Side-chain substitutions in a nanobody against a Teratosphaeriaceae acylphosphatase

The site on this Teratosphaeriaceae acylphosphatase posed a mixed chemical problem: a nonpolar methionine lay among lysine, arginine, histidine and acidic side chains. A binder had to cover that surface while leaving the charged groups either paired or in contact with water. All structures and binding changes described here came from computational assessment of predicted interfaces, and none was measured.

Target sequence: MSKRITYKVEGDVQGVNYRSFAVQKANGLNITGWAKNESDGTVGGEAQGDASSIDKFVEHLRMGPSAAKVSKVDHSDIETKNSDNGFER

Starting nanobody (VHH): EVQLVESGGGLVQPGGSLRLSCVGSGRISSDAILGWYRQAPGQEPEFLARIFSLGYLEYADSVKGRFTISRDLAKSTVYLQMDYLKPEDTAVYYCNALDLRTGEYAWGQGTQVTVSS

A model of the two together, with the target as the first chain:
């Protein structure tokens, strides 16, 4: 069953290829959505896919790429969309 | 903070098997991501396998089907079963743990695996 989340990643997460990392992991899990650097220093986005794939994606976000130091990942469910075109950065 | 020590490396013939162990000096958190990596001389480190805190497994394509990661949190131990070993698997093998509460990594010192006839 498809599930969609909004998410926010806090920590030392900008300038460390975090968005490219998110794209890579999303593609491997067949997740659509997006990741963007936010003005408050966080990385935010949305992710949609199979519920178990979303759980795995959140664990990838908690790990982050090697250069990142992730301090917190918040996420919550939102309404699914039909119009995603892959996972964008 | 946990300290990790790898063991089980050695010399093995092609087609053979080895089981690596990685023992933590303290309790490995159930909220930790555990992994195995290797590095051959003159090469960049290579990710091999990982267990996420939820139990989800991830393998590099180069070892999928031949290597199996597992853990025993009660014994603070992570394992890597390596089957059908090839000369290309020759490297120093490292385990690590990422504590998701702190963002801190712990790494072992490495254990040598040599696959040679």
């Amino acid at each position: 069953m498809s599930k969609r989340i909004t998410y926010k990643v806090e920590g030392d997460v900008q300038g460390v290829n975090y968005r490219s990392f998110a794209v890579q992991k999303a593609n491997g899990l067949n997740i659509t959505g997006w990741a963007k650097n936010e003005s408050d220093g966080t990385v935010g986005g949305e992710a949609q896919g199979d519920a178990s794939s979303i759980d795995k994606f959140v664990e990838h976000l908690r790990m982050g790429p090697s250069a990142a130091k992730v301090s917190k990942v918040d996420h919550s469910d939102i309404e699914t969309k039909n119009s995603d075109n892959g996972f964008e950065r | 903070e946990v300290q990790l020590v790898e063991s089980g490396g050695g010399l093995v013939q092609p087609g053979g098997s080895l089981r690596l162990s990685c023992v933590g000096s303290g309790r490995i958190s159930s909220d930790a991501i555990l992994g195995w990596y290797r590095q051959a001389p003159g090469q960049e480190p290579e990710f091999l396998a990982r267990i996420f805190s939820l139990g989800y497994l991830e393998y590099a394509d180069s070892v999928k089907g031949r290597f199996t990661i597992s853990r025993d949190l009660a014994k603070s131990t992570v394992y890597l079963q390596m089957d059908y070993l090839k000369p290309e698997d020759t490297a120093v093998y490292y385990c690590n743990a990422l504590d998701l509460r702190t963002g801190e990594y712990a790494w072992g010192q490495g254990t040598q695996v040599t696959v040679s006839s």

Residues were numbered sequentially along each chain, without an antibody numbering scheme. In the starting model, binder residues from all three binding loops (CDR1 to CDR3), namely I33, R50, F52 and L98, gathered around target M63. Binder D31, E58 and E104 formed salt bridges with target R62, K25 and K69, respectively. Each candidate carried one substitution in the best design so far and was compared with that design.

(1) The binder with E to D at position 58, in CDR2, was a weaker predicted hit than the starting design. E58 had formed a salt bridge with target K25, whereas the variant could not be placed reliably. Aspartate kept the charge but was one methylene shorter, so it may have fallen short of the lysine. E58 was retained.

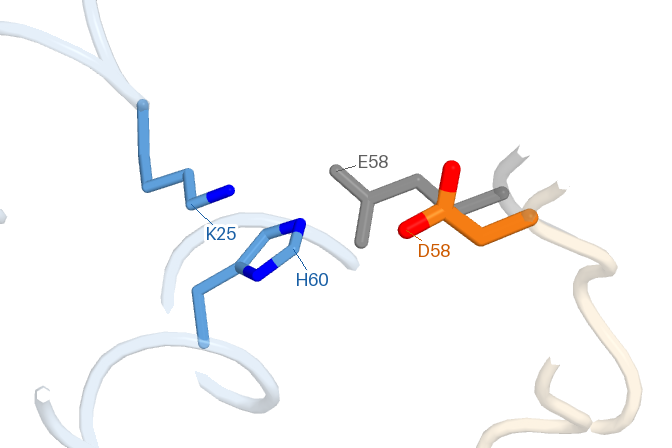
E to D at binder position 58, with the old side chain in gray, the new one in orange, and target K25 and H60 in blue. These views use one predicted model apiece and draw its polar contacts as dashes; the text counts only contacts that most of the models share.

(2) When L to E was applied at position 100, in CDR3, predicted binding fell sharply. L100 had rested against target R62, and no dependable pose emerged for the variant. Although glutamate might in principle pair with arginine, the result suggested that nonpolar contact was more useful here. The leucine stayed.

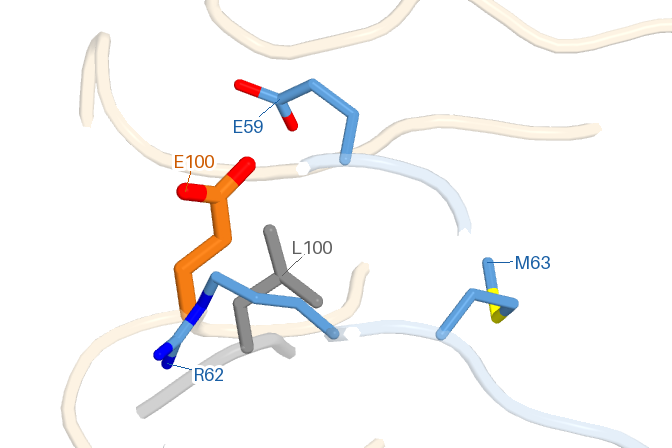
L to E at binder position 100, with target E59, R62 and M63.

(3) Introduced into CDR3, Y to V at position 105 had essentially no effect on predicted binding. Y105 had only grazed target M63, and valine made no consistent contact with the target, so there was apparently little to lose. The substitution was not carried forward.

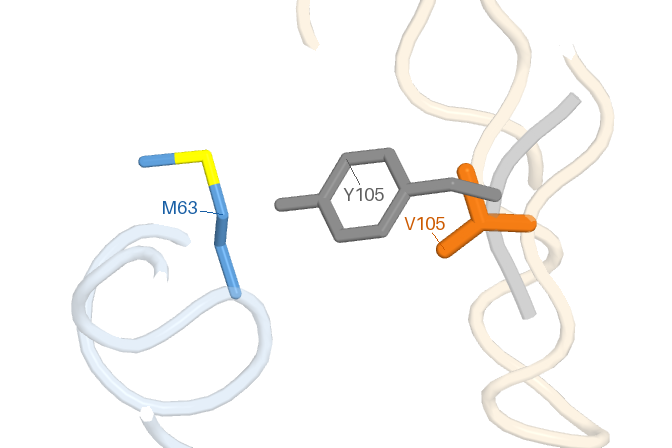
Y to V at binder position 105, with target M63.

(4) The candidate with G to Y at position 103, in CDR3, was a stronger predicted hit than the best design so far. Glycine had scarcely reached target V70, whereas tyrosine lay against target R62, V70, S71 and K72. Binder I33 also gained contact with target E59. The large ring probably filled space that glycine had left empty, extending the interface toward the target's strand. This candidate became the best design so far.

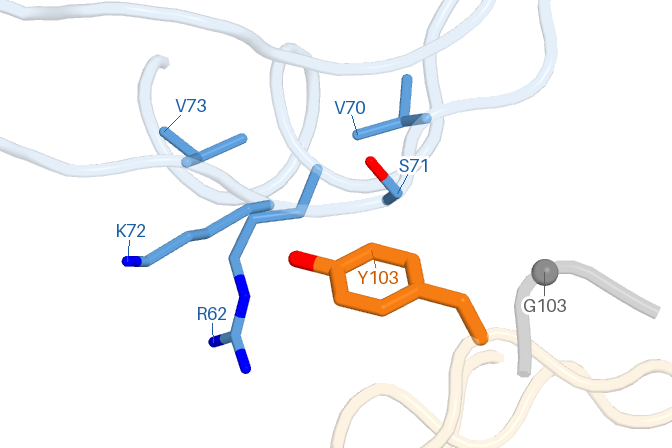
G to Y at binder position 103, with target R62, V70, S71, K72 and V73.

(5) With Y to L applied at position 105, modelled binding went down. The light contact with target M63 disappeared, as did that between binder I33 and target E59, although binder Y103 gained a hydrogen bond to the backbone of target R62. Valine had been tolerated here in the starting design, and the contacts did not clearly explain the difference. Y105 was kept.

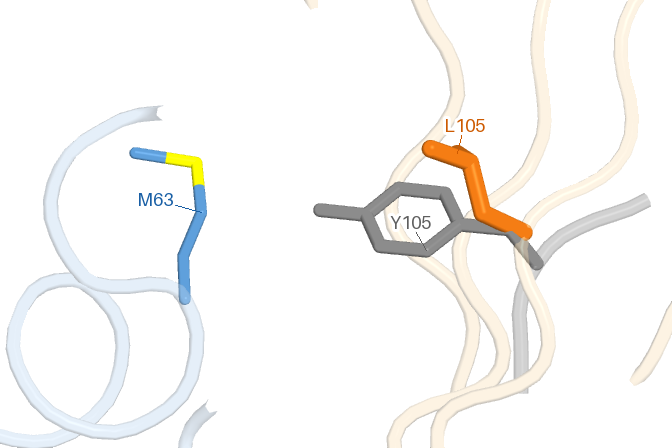
Y to L at binder position 105, with target M63.

(6) Introduced into CDR2, Y to E at position 56 greatly impaired predicted binding. The tyrosine had lain against target K56 and H60. Glutamate made a hydrogen bond to H60 but lost that packing, and binder I33 lost contact with target E59. The polar bond seemed a poor exchange for a broad aromatic surface, and the candidate was dropped.

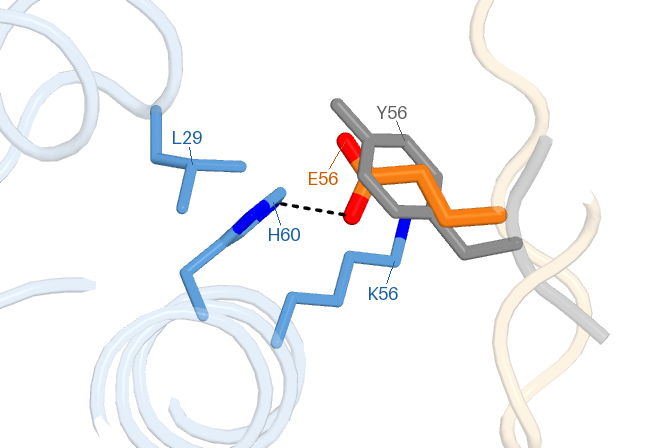
Y to E at binder position 56, with target L29, K56 and H60.

(7) The binder with F to D at position 52, in CDR2, was a far weaker predicted hit. F52 had spanned target E59, H60 and M63 along a helix, and the variant had no trustworthy pose. A small, charged side chain presumably could not replace that coverage and would have been costly to bury beside methionine. F52 remained.

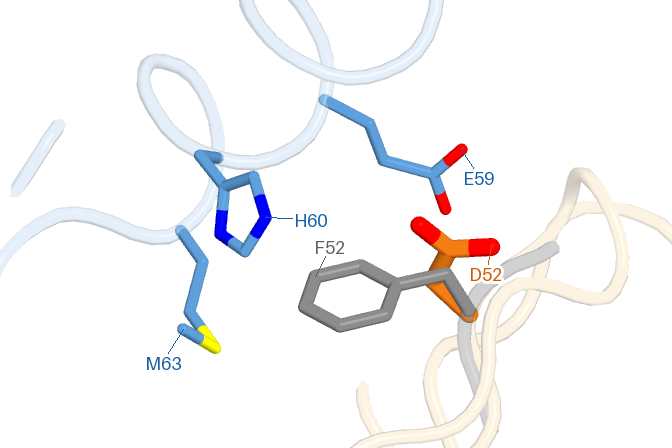
F to D at binder position 52, laid onto the earlier design's pose, with target E59, H60 and M63.

(8) When L to S was applied at position 54, in CDR2, predicted binding went up. Leucine had touched target D55 and bonded through its backbone to target E59, while serine formed its own hydrogen bond to E59. Elsewhere, binder Y103 gained hydrogen bonds to the backbone of target M63 and A68. Against this, binder S53 and I33 lost their contacts with target E59, and binder R50 came near the like-charged target K25. A small hydroxyl side chain may have suited this acidic patch, though the gain could not be assigned to any one contact. S54 was carried forward with Y103.

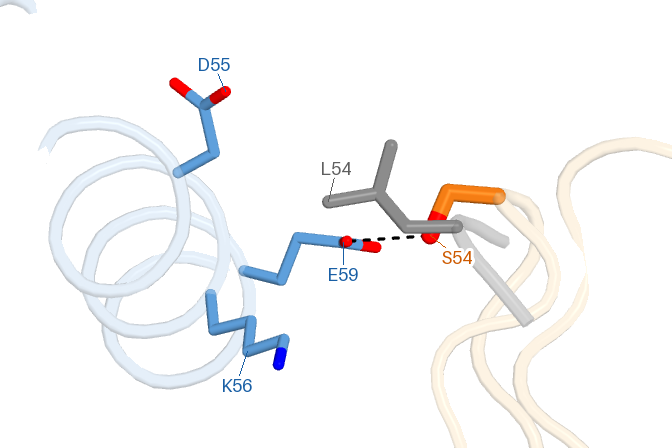
L to S at binder position 54, with target D55, K56 and E59.

(9) Introduced into this new design, Y to F at position 56 impaired modelled binding. By this stage Y56 was hydrogen-bonded to target H60 as well as lying against target K56 and H60. Phenylalanine preserved the packing but could not make the bond, which suggested that the hydroxyl contributed in its own right. The tyrosine was kept.

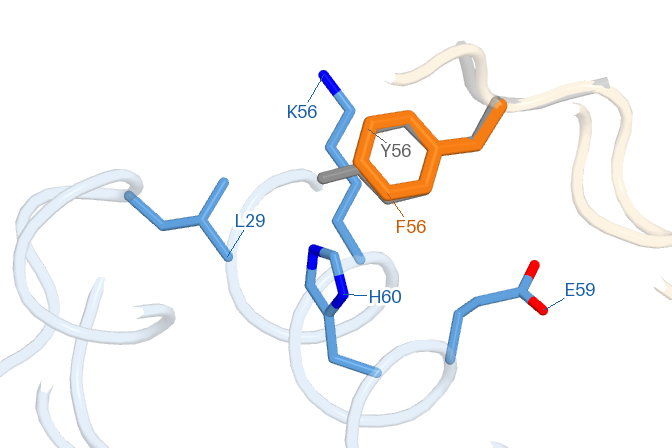
Y to F at binder position 56, with target L29, K56, E59 and H60.

(10) The candidate with R to M at position 50, in CDR2, was a much weaker predicted hit than the best design so far. R50 had contacted target M63 while sitting near the positive charge of target K25. Methionine removed that possible repulsion, yet the variant could not be positioned with confidence. Arginine's reach or polar tip may have outweighed the unfavorable charge, and it was retained.

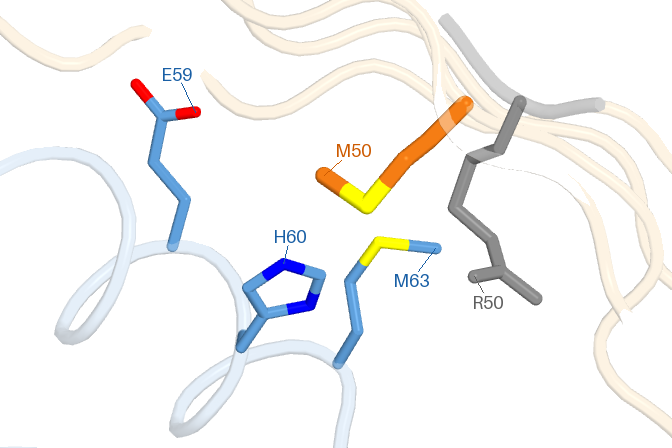
R to M at binder position 50, with target E59, H60 and M63.

(11) When E to D at position 58 was applied again, now alongside S54 and Y103, computed binding dropped steeply. E58 had still been paired with target K25, and the aspartate variant again lacked a reliable pose. Glutamate's reach perhaps mattered more with binder R50 close to the same lysine. The substitution was rejected.

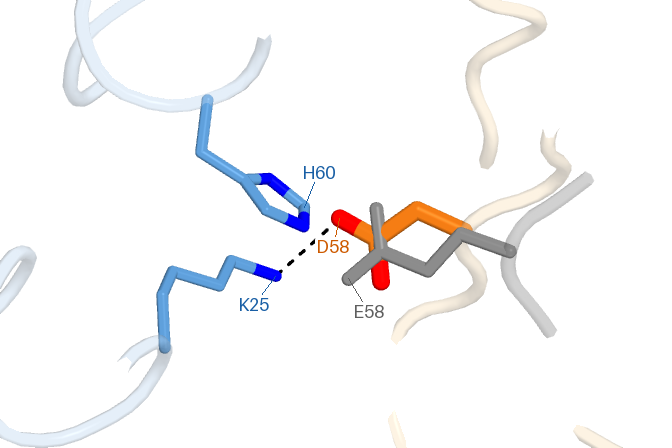
E to D at binder position 58, with target K25 and H60.

(12) Introduced into the binder, Y to W at position 56 severely impaired predicted binding. Tryptophan still lay against target K56 and H60, but the hydrogen bond to H60 was gone, and binder F52 lost contact with target M63. The bulkier ring may have disturbed the fit of the neighbouring side chain. The candidate was set aside.

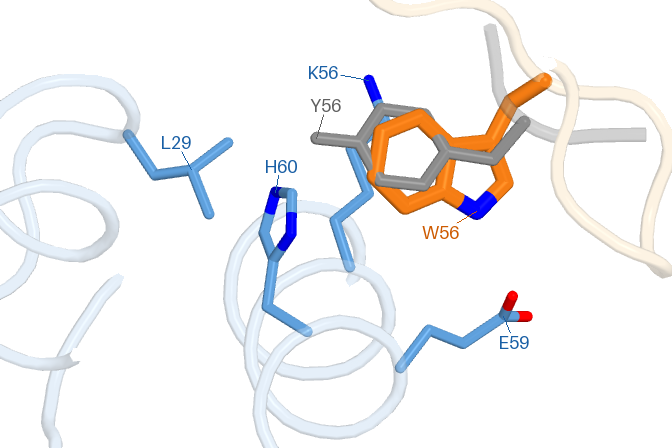
Y to W at binder position 56, with target L29, K56, E59 and H60.

(13) The binder with Y to D at position 56 was a far weaker hit in the model. No credible pose replaced tyrosine's contacts with target K56 and H60. As with glutamate, a negative charge near the lysine apparently could not make up for the missing ring, so Y56 stayed.

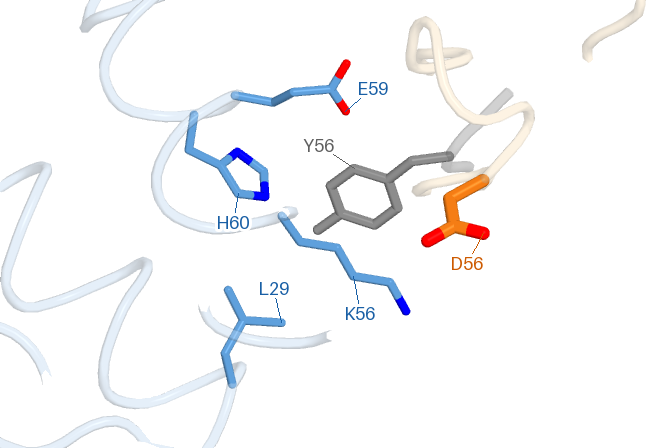
Y to D at binder position 56, with target L29, K56, E59 and H60.

(14) With I to T applied at position 33, in CDR1, predicted binding fell greatly. I33 had pressed against target M63, and the placement of the variant was uncertain. Threonine shared isoleucine's branching but was smaller and more polar, which suggested a need for nonpolar bulk beside the methionine. It was not adopted.

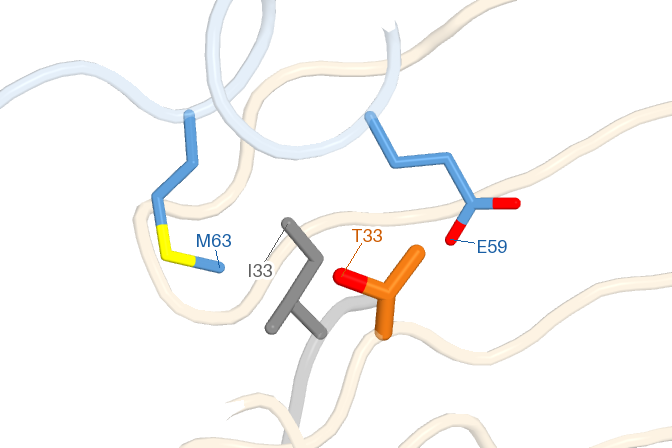
I to T at binder position 33, with target E59 and M63.

(15) Introduced into the same loop, I to E at position 33 strongly impaired computed binding. The variant gave no convincing pose in place of isoleucine's contact with target M63. A carboxylate there would probably have shed water without finding a suitable partner. I33 was retained.

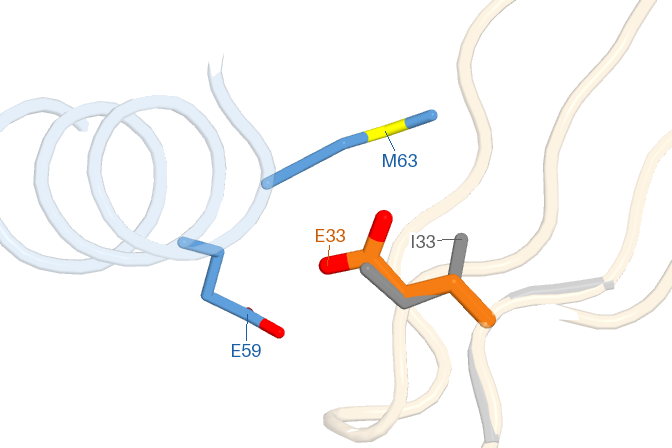
I to E at binder position 33, laid onto the earlier design's pose, with target E59 and M63.

(16) The candidate with R to I at position 50 was a far weaker predicted hit. Arginine had lain against target M63, but the isoleucine variant could not be placed dependably. Together with the methionine result, this implied that nonpolar character alone was insufficient, although the contacts did not establish why. R50 was kept.

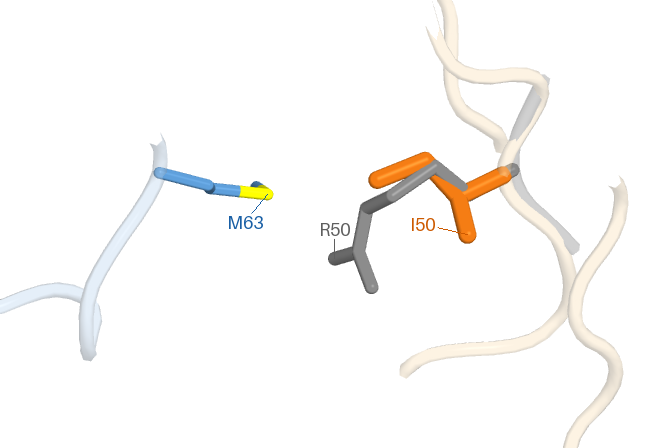
R to I at binder position 50, laid onto the earlier design's pose, with target M63.

The best design overall combined G to Y at position 103 with L to S at position 54. It was predicted to bind far better than the starting nanobody, and its interface was modelled with moderate confidence.

Final sequence: EVQLVESGGGLVQPGGSLRLSCVGSGRISSDAILGWYRQAPGQEPEFLARIFSSGYLEYADSVKGRFTISRDLAKSTVYLQMDYLKPEDTAVYYCNALDLRTYEYAWGQGTQVTVSS

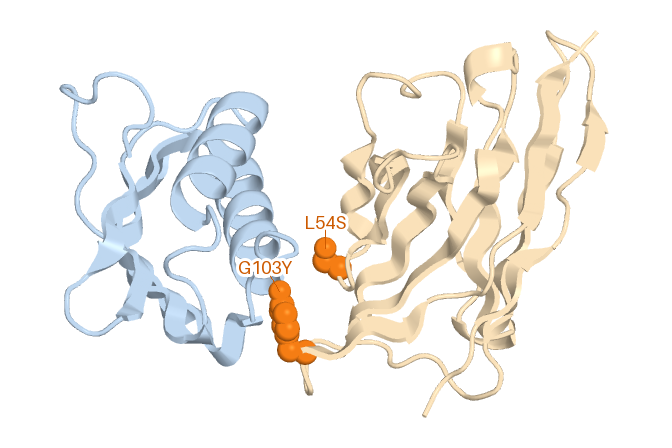
The whole final complex, with the target in pale blue, the binder in pale orange, and the substituted side chains S54 and Y103 as orange spheres.

Taken together, the predictions favored a binder that surrounded target M63 with nonpolar I33 and L98, aromatic F52 and the long side chain of R50, although L98 was never varied. Around this core, they favored leucine at binder position 100 against target R62, a small hydrogen-bonding residue at 54 facing target E59, and the full length of glutamate at 58 for target K25. Tyrosine supplied both packing and hydrogen bonds at two binder positions: 56, against target K56 and H60, and 103, which in the final model lay on target M63, A68, K69 and V70 and bonded to the backbone of the first two.

The predictions argued against acidic residues at binder positions 33, 52, 56 and 100, despite the site's many basic groups. They also disfavored threonine at 33, methionine or isoleucine at 50, phenylalanine or tryptophan at 56, a shorter acid at 58 and leucine at 105. What they favored was close coverage of the target's methionine, bordered by polar groups of suitable reach.